Interviewer: The target is an archaeal PadR family DNA-binding transcriptional regulator: MYDLTKFQRDILYVIAGQDEPHGLAIKDELEEYYENEIHHGRLYPNLDEVVDKGLVEKGKVDRRTNYYTITARGQRELEARREWEDQYVGELLSSTE

The starting minibinder is: MSREERLEARIAQMRREAAVEYREWHRQEQAAKRAELRAAGVSEEEARRQLAELRRKMSRWYGDWVDDGEAMDRIEHRRAQ

Here is the predicted structure of the unmutated complex.
Amino acid sequence: MYDLTKFQRDILYVIAGQDEPHGLAIKDELEEYYENEIHHGRLYPNLDEVVDKGLVEKGKVDRRTNYYTITARGQRELEARREWEDQYVGELLSSTE
Amino acid sequence: MSREERLEARIAQMRREAAVEYREWHRQEQAAKRAELRAAGVSEEEARRQLAELRRKMSRWYGDWVDDGEAMDRIEHRRAQ
Repeated sequence: MYDLTKFQRDILYVIAGQDEPHGLAIKDELEEYYENEIHHGRLYPNLDEVVDKGLVEKGKVDRRTNYYTITARGQRELEARREWEDQYVGELLSSTE
Repeated sequence: MSREERLEARIAQMRREAAVEYREWHRQEQAAKRAELRAAGVSEEEARRQLAELRRKMSRWYGDWVDDGEAMDRIEHRRAQ
């Protein structure tokens, strides 16, 4: 949790919510959310870092097709973040308006 | 030109364009890192080590970017069949 940037945490959410995305699928989803372009020189170093931290696993479908999947540790990081968020906004966001 | 030949030509062109962009990106990042290390007063030997490490990382990141682009193009090609 405390070692992740906001961008890296967003990467974890996208990977967890998609079905084994490759890097450009992650990029496209984040660009849609941010409504702004994301340079590969920002994305790929951050993907590498979350893989190095054991939060994401990088695999291959074949020699040239990468995919990413969230690890058990990555899932726990997201759970901890959601619990912290719920501490502040859980009641507000559970209401229908 | 056949449909498969057009695919391979697009991939080859994408790789050429990526290589041009990579060379400039690599140059910029190496220069920035070198300036950072000089300002920090690190030894020449340590600076060479850290610059080599950065070079290896950038090569990996570039490879992943290009591989993902190729994968996307091949998926699109299969869908058009």

Where do they meet?

Designer: Two binder helices face the target's helical residues Gly23, Leu24, His40, Gly41, Tyr44, Pro45 and Asp48. Strand residues Lys58, Lys60, Asn66 and Tyr68 and loop residues His22, His39 and Arg64 complete the site. All structures and effects here are computed, not measured.

Interviewer: Every mutation is in the binder, and each mutant builds on and is compared with the best design so far. Does Glu70→Phe bind less or more avidly?

Designer: Less avidly, by prediction. Glu70, on the second helix, grazes the target's Arg64, while phenylalanine finds no steady partner. A negative charge probably suits that spot.

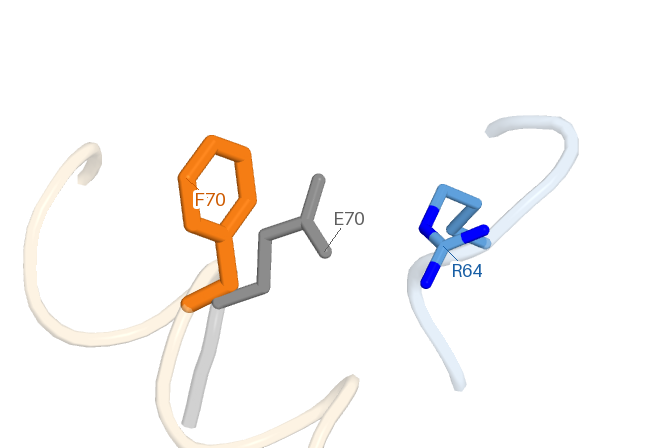
Glu70→Phe beside Arg64, with the old side chain gray, the new one orange and target residues blue. The close-ups each come from a single predicted structure, whose polar contacts are dashed; some don't hold up in repeat predictions, and the text doesn't count them.

Interviewer: What would you expect Asp64→Pro to do to binding?

Designer: Probably weaken it greatly. Asp64 packs against the target's Tyr44 and forms a salt bridge with Lys58. Proline removes the charge and may distort the second helix, and the mutant cannot be placed reliably.

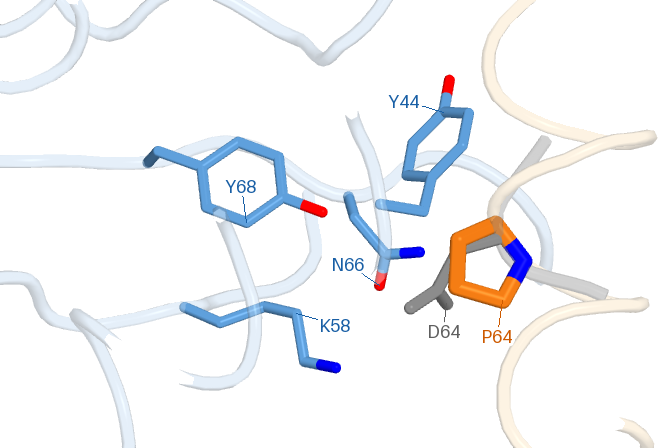
Asp64→Pro with target Tyr44, Lys58, Asn66 and Tyr68.

Interviewer: Tighter or looser after Trp25→Glu + Asp64→Gly?

Designer: Looser, in the prediction, with an uncertain binding arrangement. The first helix loses the ring lying on the target's Gly41, and the second loses its bridge to Lys58. Either could be responsible.

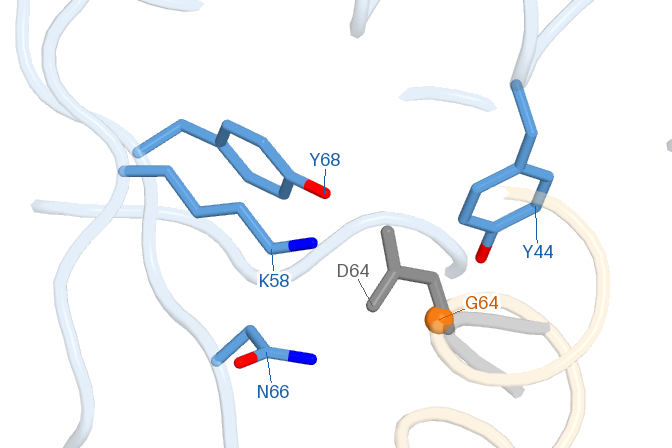
Asp64→Gly with target Tyr44, Lys58, Asn66 and Tyr68.

Interviewer: True or false: Arg15→Glu + Glu21→Trp makes a weaker binder.

Designer: True, as modelled. Reversing Arg15's charge could relieve repulsion from the target's Arg64, but the pair also replaces Glu21, which hydrogen-bonds to His39 and rests against His40. No dependable complex emerges, and the two effects cannot be separated.

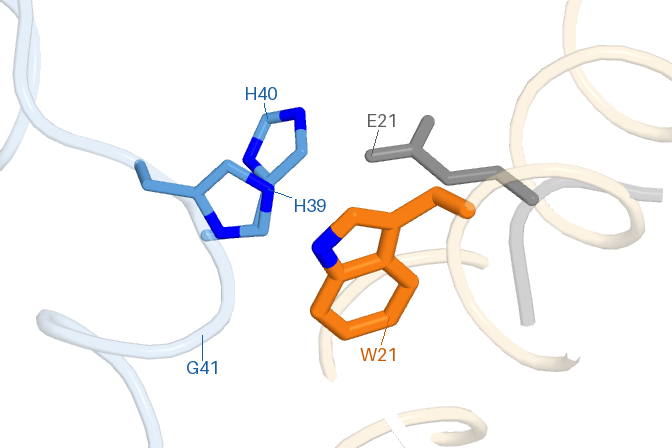
Glu21→Trp with target His39, His40 and Gly41.

Interviewer: Is Glu21→Ser a gain or a loss?

Designer: A predicted loss. The docking is uncertain, but serine is short and uncharged, so I infer that it serves the target's two histidines less well than a carboxylate.

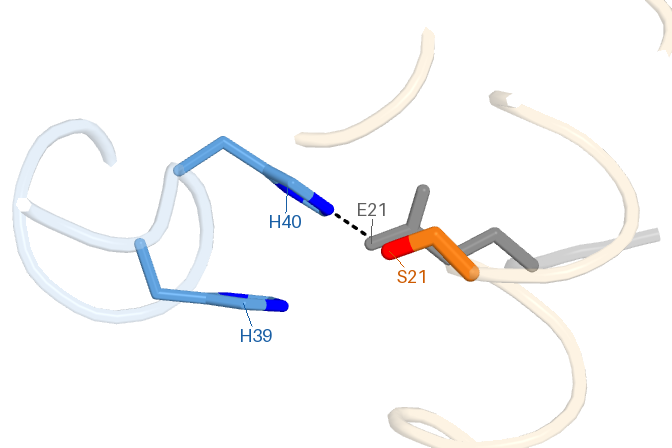
Glu21→Ser with target His39 and His40.

Interviewer: Does Asp67→Arg + Asp68→Phe bind less or more avidly?

Designer: Far less avidly, by prediction, with no trustworthy placement. Asp67 only brushes the target's Arg64 and Asn66, whereas Asp68 hydrogen-bonds to Tyr44 and the Gly23 backbone. Phenylalanine cannot make those bonds, and arginine adds positive charge near Arg64. Both may contribute.

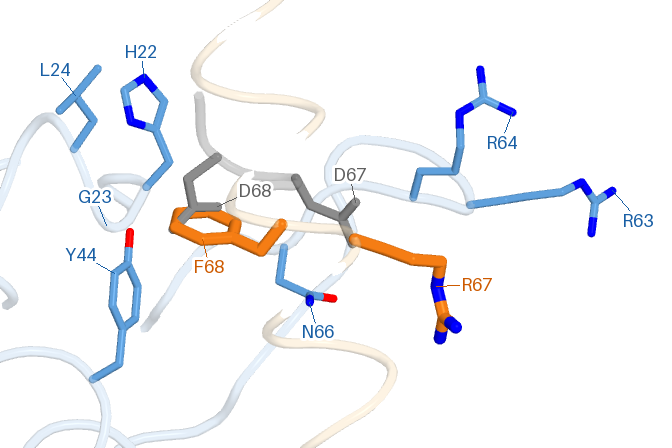
Asp67→Arg + Asp68→Phe with target His22, Gly23, Leu24, Tyr44, Arg64 and Asn66.

Interviewer: What should Gly63→Glu + Met72→Gln do to binding?

Designer: Probably strengthen it, so this becomes the best design so far. Met72 packed against the target's His22 and Leu24; glutamine stays against His22 and adds a hydrogen bond to it. Position 63 has no steady target contact either way, though glutamate may stabilize the helix. Neither mutation can take sole credit.

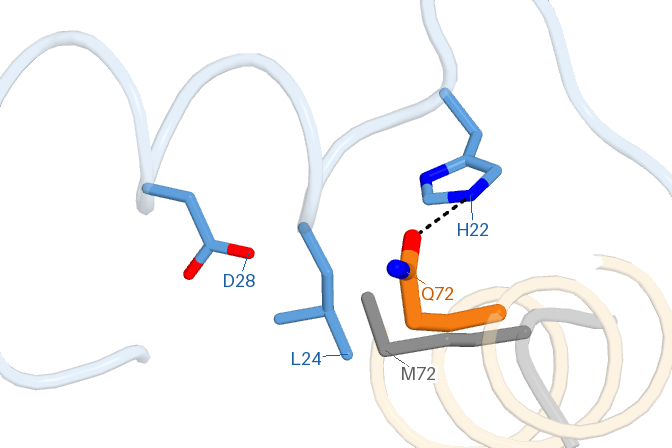
Met72→Gln with target His22, Leu24 and Asp28.

Interviewer: Tighter or looser after Gly69→Ile?

Designer: Neither, really, in the prediction, so glycine stays. Isoleucine packs against the target's Leu24, which glycine scarcely reached. The binder's Gln72, Arg74 and Ile75 gain contacts too, but Gln72 loses its hydrogen bond to His22. The changes may cancel.

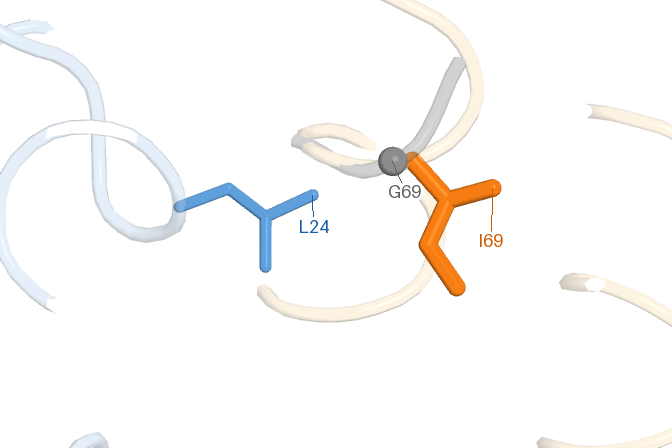
Gly69→Ile with target Leu24.

Interviewer: True or false: Asp67→Gln makes a weaker binder.

Designer: False; predicted binding barely shifts, and aspartate is kept. Asp67 leans on the target's Arg64, while glutamine hydrogen-bonds to Lys60 instead, apparently an even trade.

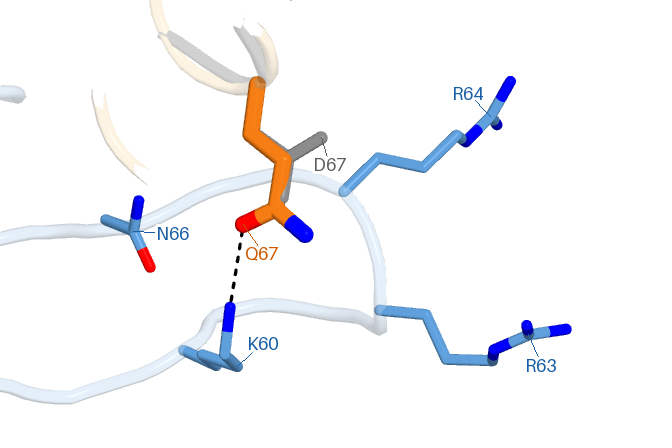
Asp67→Gln with target Lys60, Arg63, Arg64 and Asn66.

Interviewer: Is Asp64→Glu a gain or a loss?

Designer: A loss, as computed. Glutamate keeps the Tyr44 packing and Lys58 bridge, but brings its charge near the target's Asp48. The hydrogen bonds that the binder's Asp64 and Asp68 both make to Asn66 in the best design so far also disappear. One extra carbon seems too much.

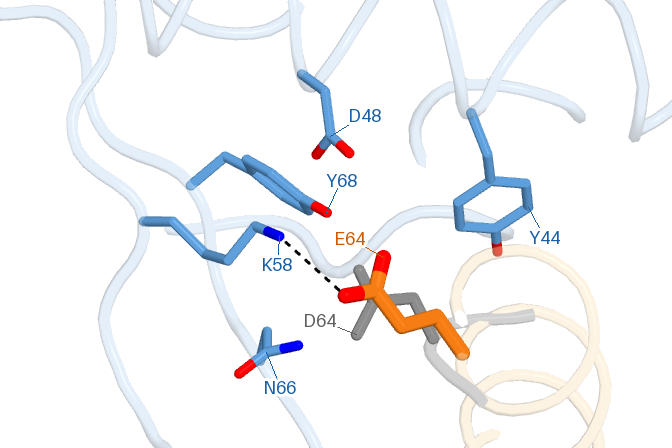
Asp64→Glu with target Tyr44, Asp48, Lys58, Asn66 and Tyr68.

Interviewer: Does Asp68→Gly bind less or more avidly?

Designer: Much less avidly, the prediction says, with no reliable complex. Asp68 nestles against the target's His22, Leu24 and Tyr44, hydrogen-bonding to Tyr44, Asn66 and the Gly23 backbone. Glycine has no side chain to tie these together.

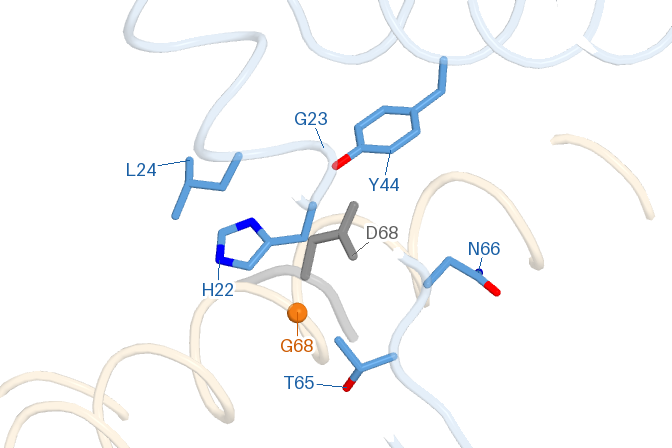
Asp68→Gly with target His22, Gly23, Leu24, Tyr44, Thr65 and Asn66.

Interviewer: What would you expect from Glu21→Asp?

Designer: Probably no real change in binding, so glutamate remains. Glu21 now hydrogen-bonds to the target's His39 and His40. Aspartate keeps only the His39 bond, while the binder's Trp25 gains packing against His39. Given the serine result, the carboxylate seems more important than its reach.

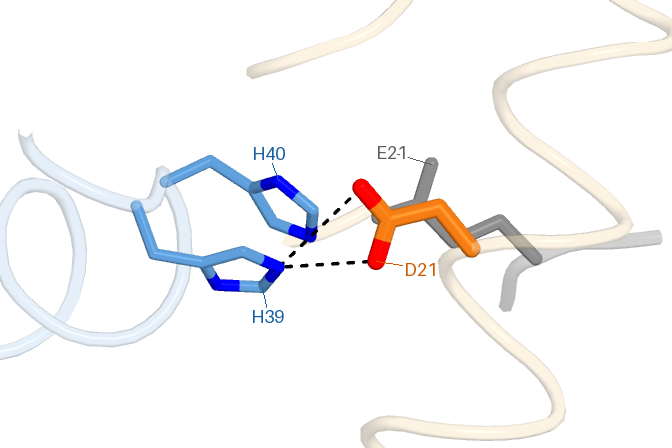
Glu21→Asp with target His39 and His40.

Interviewer: Tighter or looser after Glu70→Leu?

Designer: Much looser, as modelled. In the best design so far, Glu70 forms a salt bridge with the target's Arg64. Leucine makes no lasting contact, and a new hydrogen bond from the binder's Arg74 to Thr65 apparently cannot compensate. As with phenylalanine, losing the charge is the likely cost.

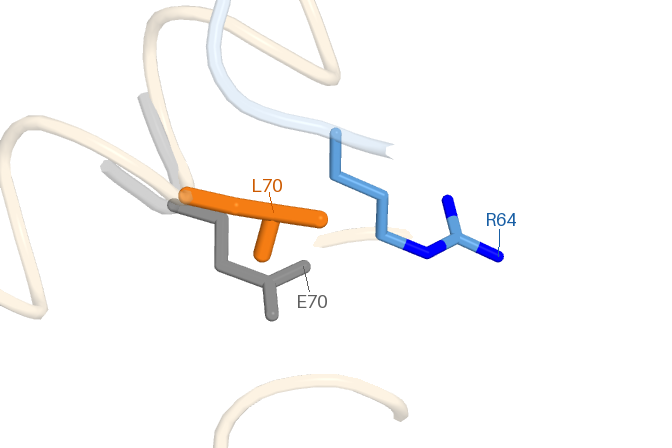
Glu70→Leu with target Arg64.

Interviewer: True or false: Asp68→Arg makes a weaker binder.

Designer: True, far weaker by prediction, and its placement is doubtful. Aspartate can accept hydrogen bonds from the target's Gly23 backbone, Tyr44 and Asn66. Arginine is a long, positive donor, probably mismatched in both size and chemistry.

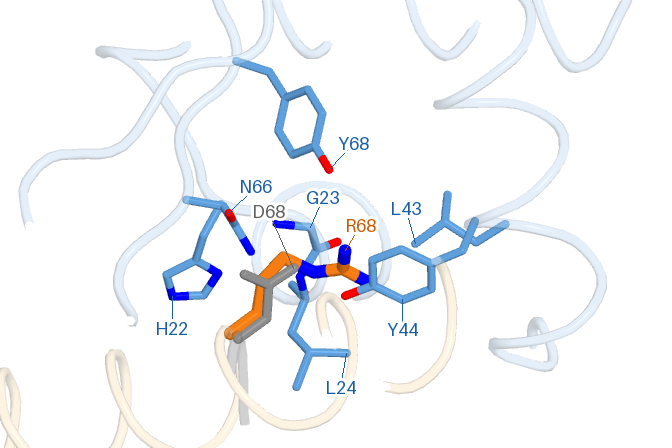
Asp68→Arg laid onto the earlier design's pose, with target His22, Gly23, Leu24, Tyr44 and Asn66.

Interviewer: Is Trp25→Phe a gain or a loss?

Designer: A large predicted gain, making this the best design so far. Tryptophan lay against the target's His40 and Gly41; phenylalanine covers only Gly41. The binder's Glu21 trades its His39 hydrogen bond for one to the His40 backbone, and Trp65 gains one to His40. Gln72 picks up the Leu24 packing that Asp68 gives up. The smaller ring plausibly lets its neighbors settle around His40.

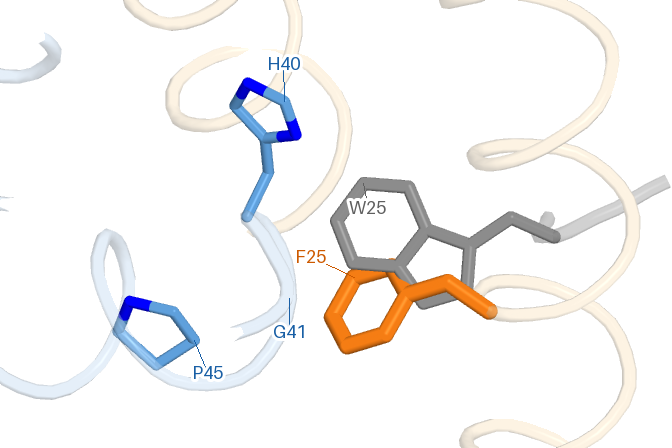
Trp25→Phe with target His40, Gly41 and Pro45.

Interviewer: Does Trp65→Asn + Gly69→Thr bind less or more avidly?

Designer: Far less avidly, by prediction, with no convincing arrangement. Trp65 packs against the target's His40 and Tyr44 and hydrogen-bonds to His40, while Gly69 hardly reaches Leu24. Since position 69 tolerated isoleucine, I suspect the lost ring, although neither mutation is tested alone.

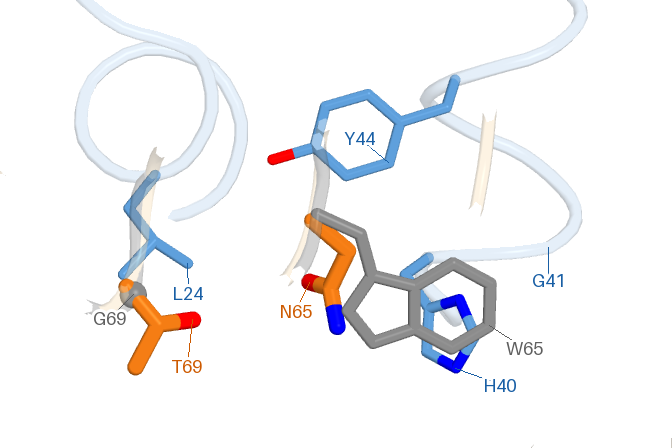
Trp65→Asn + Gly69→Thr with target Leu24, His40, Gly41 and Tyr44.

Interviewer: Which design comes out best overall?

Designer: The one carrying Trp25→Phe + Gly63→Glu + Met72→Gln. Its predicted binding is far better than the starting design's, and its interface is confidently modelled. Its sequence is: MSREERLEARIAQMRREAAVEYREFHRQEQAAKRAELRAAGVSEEEARRQLAELRRKMSRWYEDWVDDGEAQDRIEHRRAQ

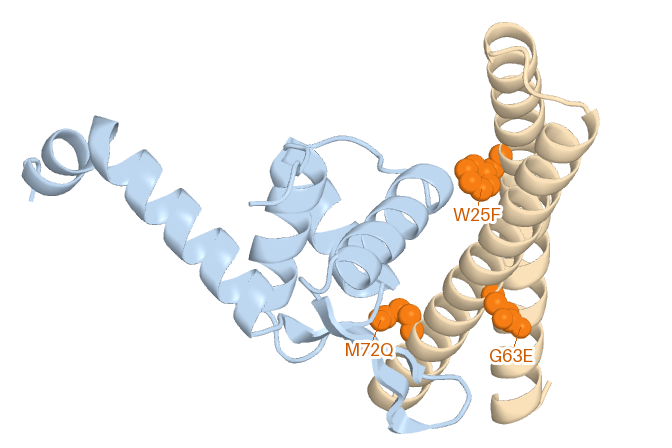
The final complex, with the target pale blue, the binder pale orange and side chains that differ from the start as orange spheres.

Interviewer: What does this target want from a binder?

Designer: The predictions favor short acids and aromatic rings around the target's Tyr44. The binder's Asp68 links Tyr44, Asn66 and the Gly23 backbone, and Asp64 pairs with Lys58. Trp65 covers His40 and Tyr44, while Trp61, never varied, covers Tyr44, Pro45 and Asp48.

Around that core, they favor phenylalanine at binder position 25 over Gly41, and an acid at 21 by the histidines. Glutamate is preferred at 70 near Arg64, although that bridge is not a steady feature of the final model. Gln72 against His22 is supported only together with Glu63. Positions 67 and 69 show some tolerance.

They argue against glycine or arginine at 68, proline or glutamate at 64, serine at 21, hydrophobic residues at 70 and, less certainly, giving up the ring at 65.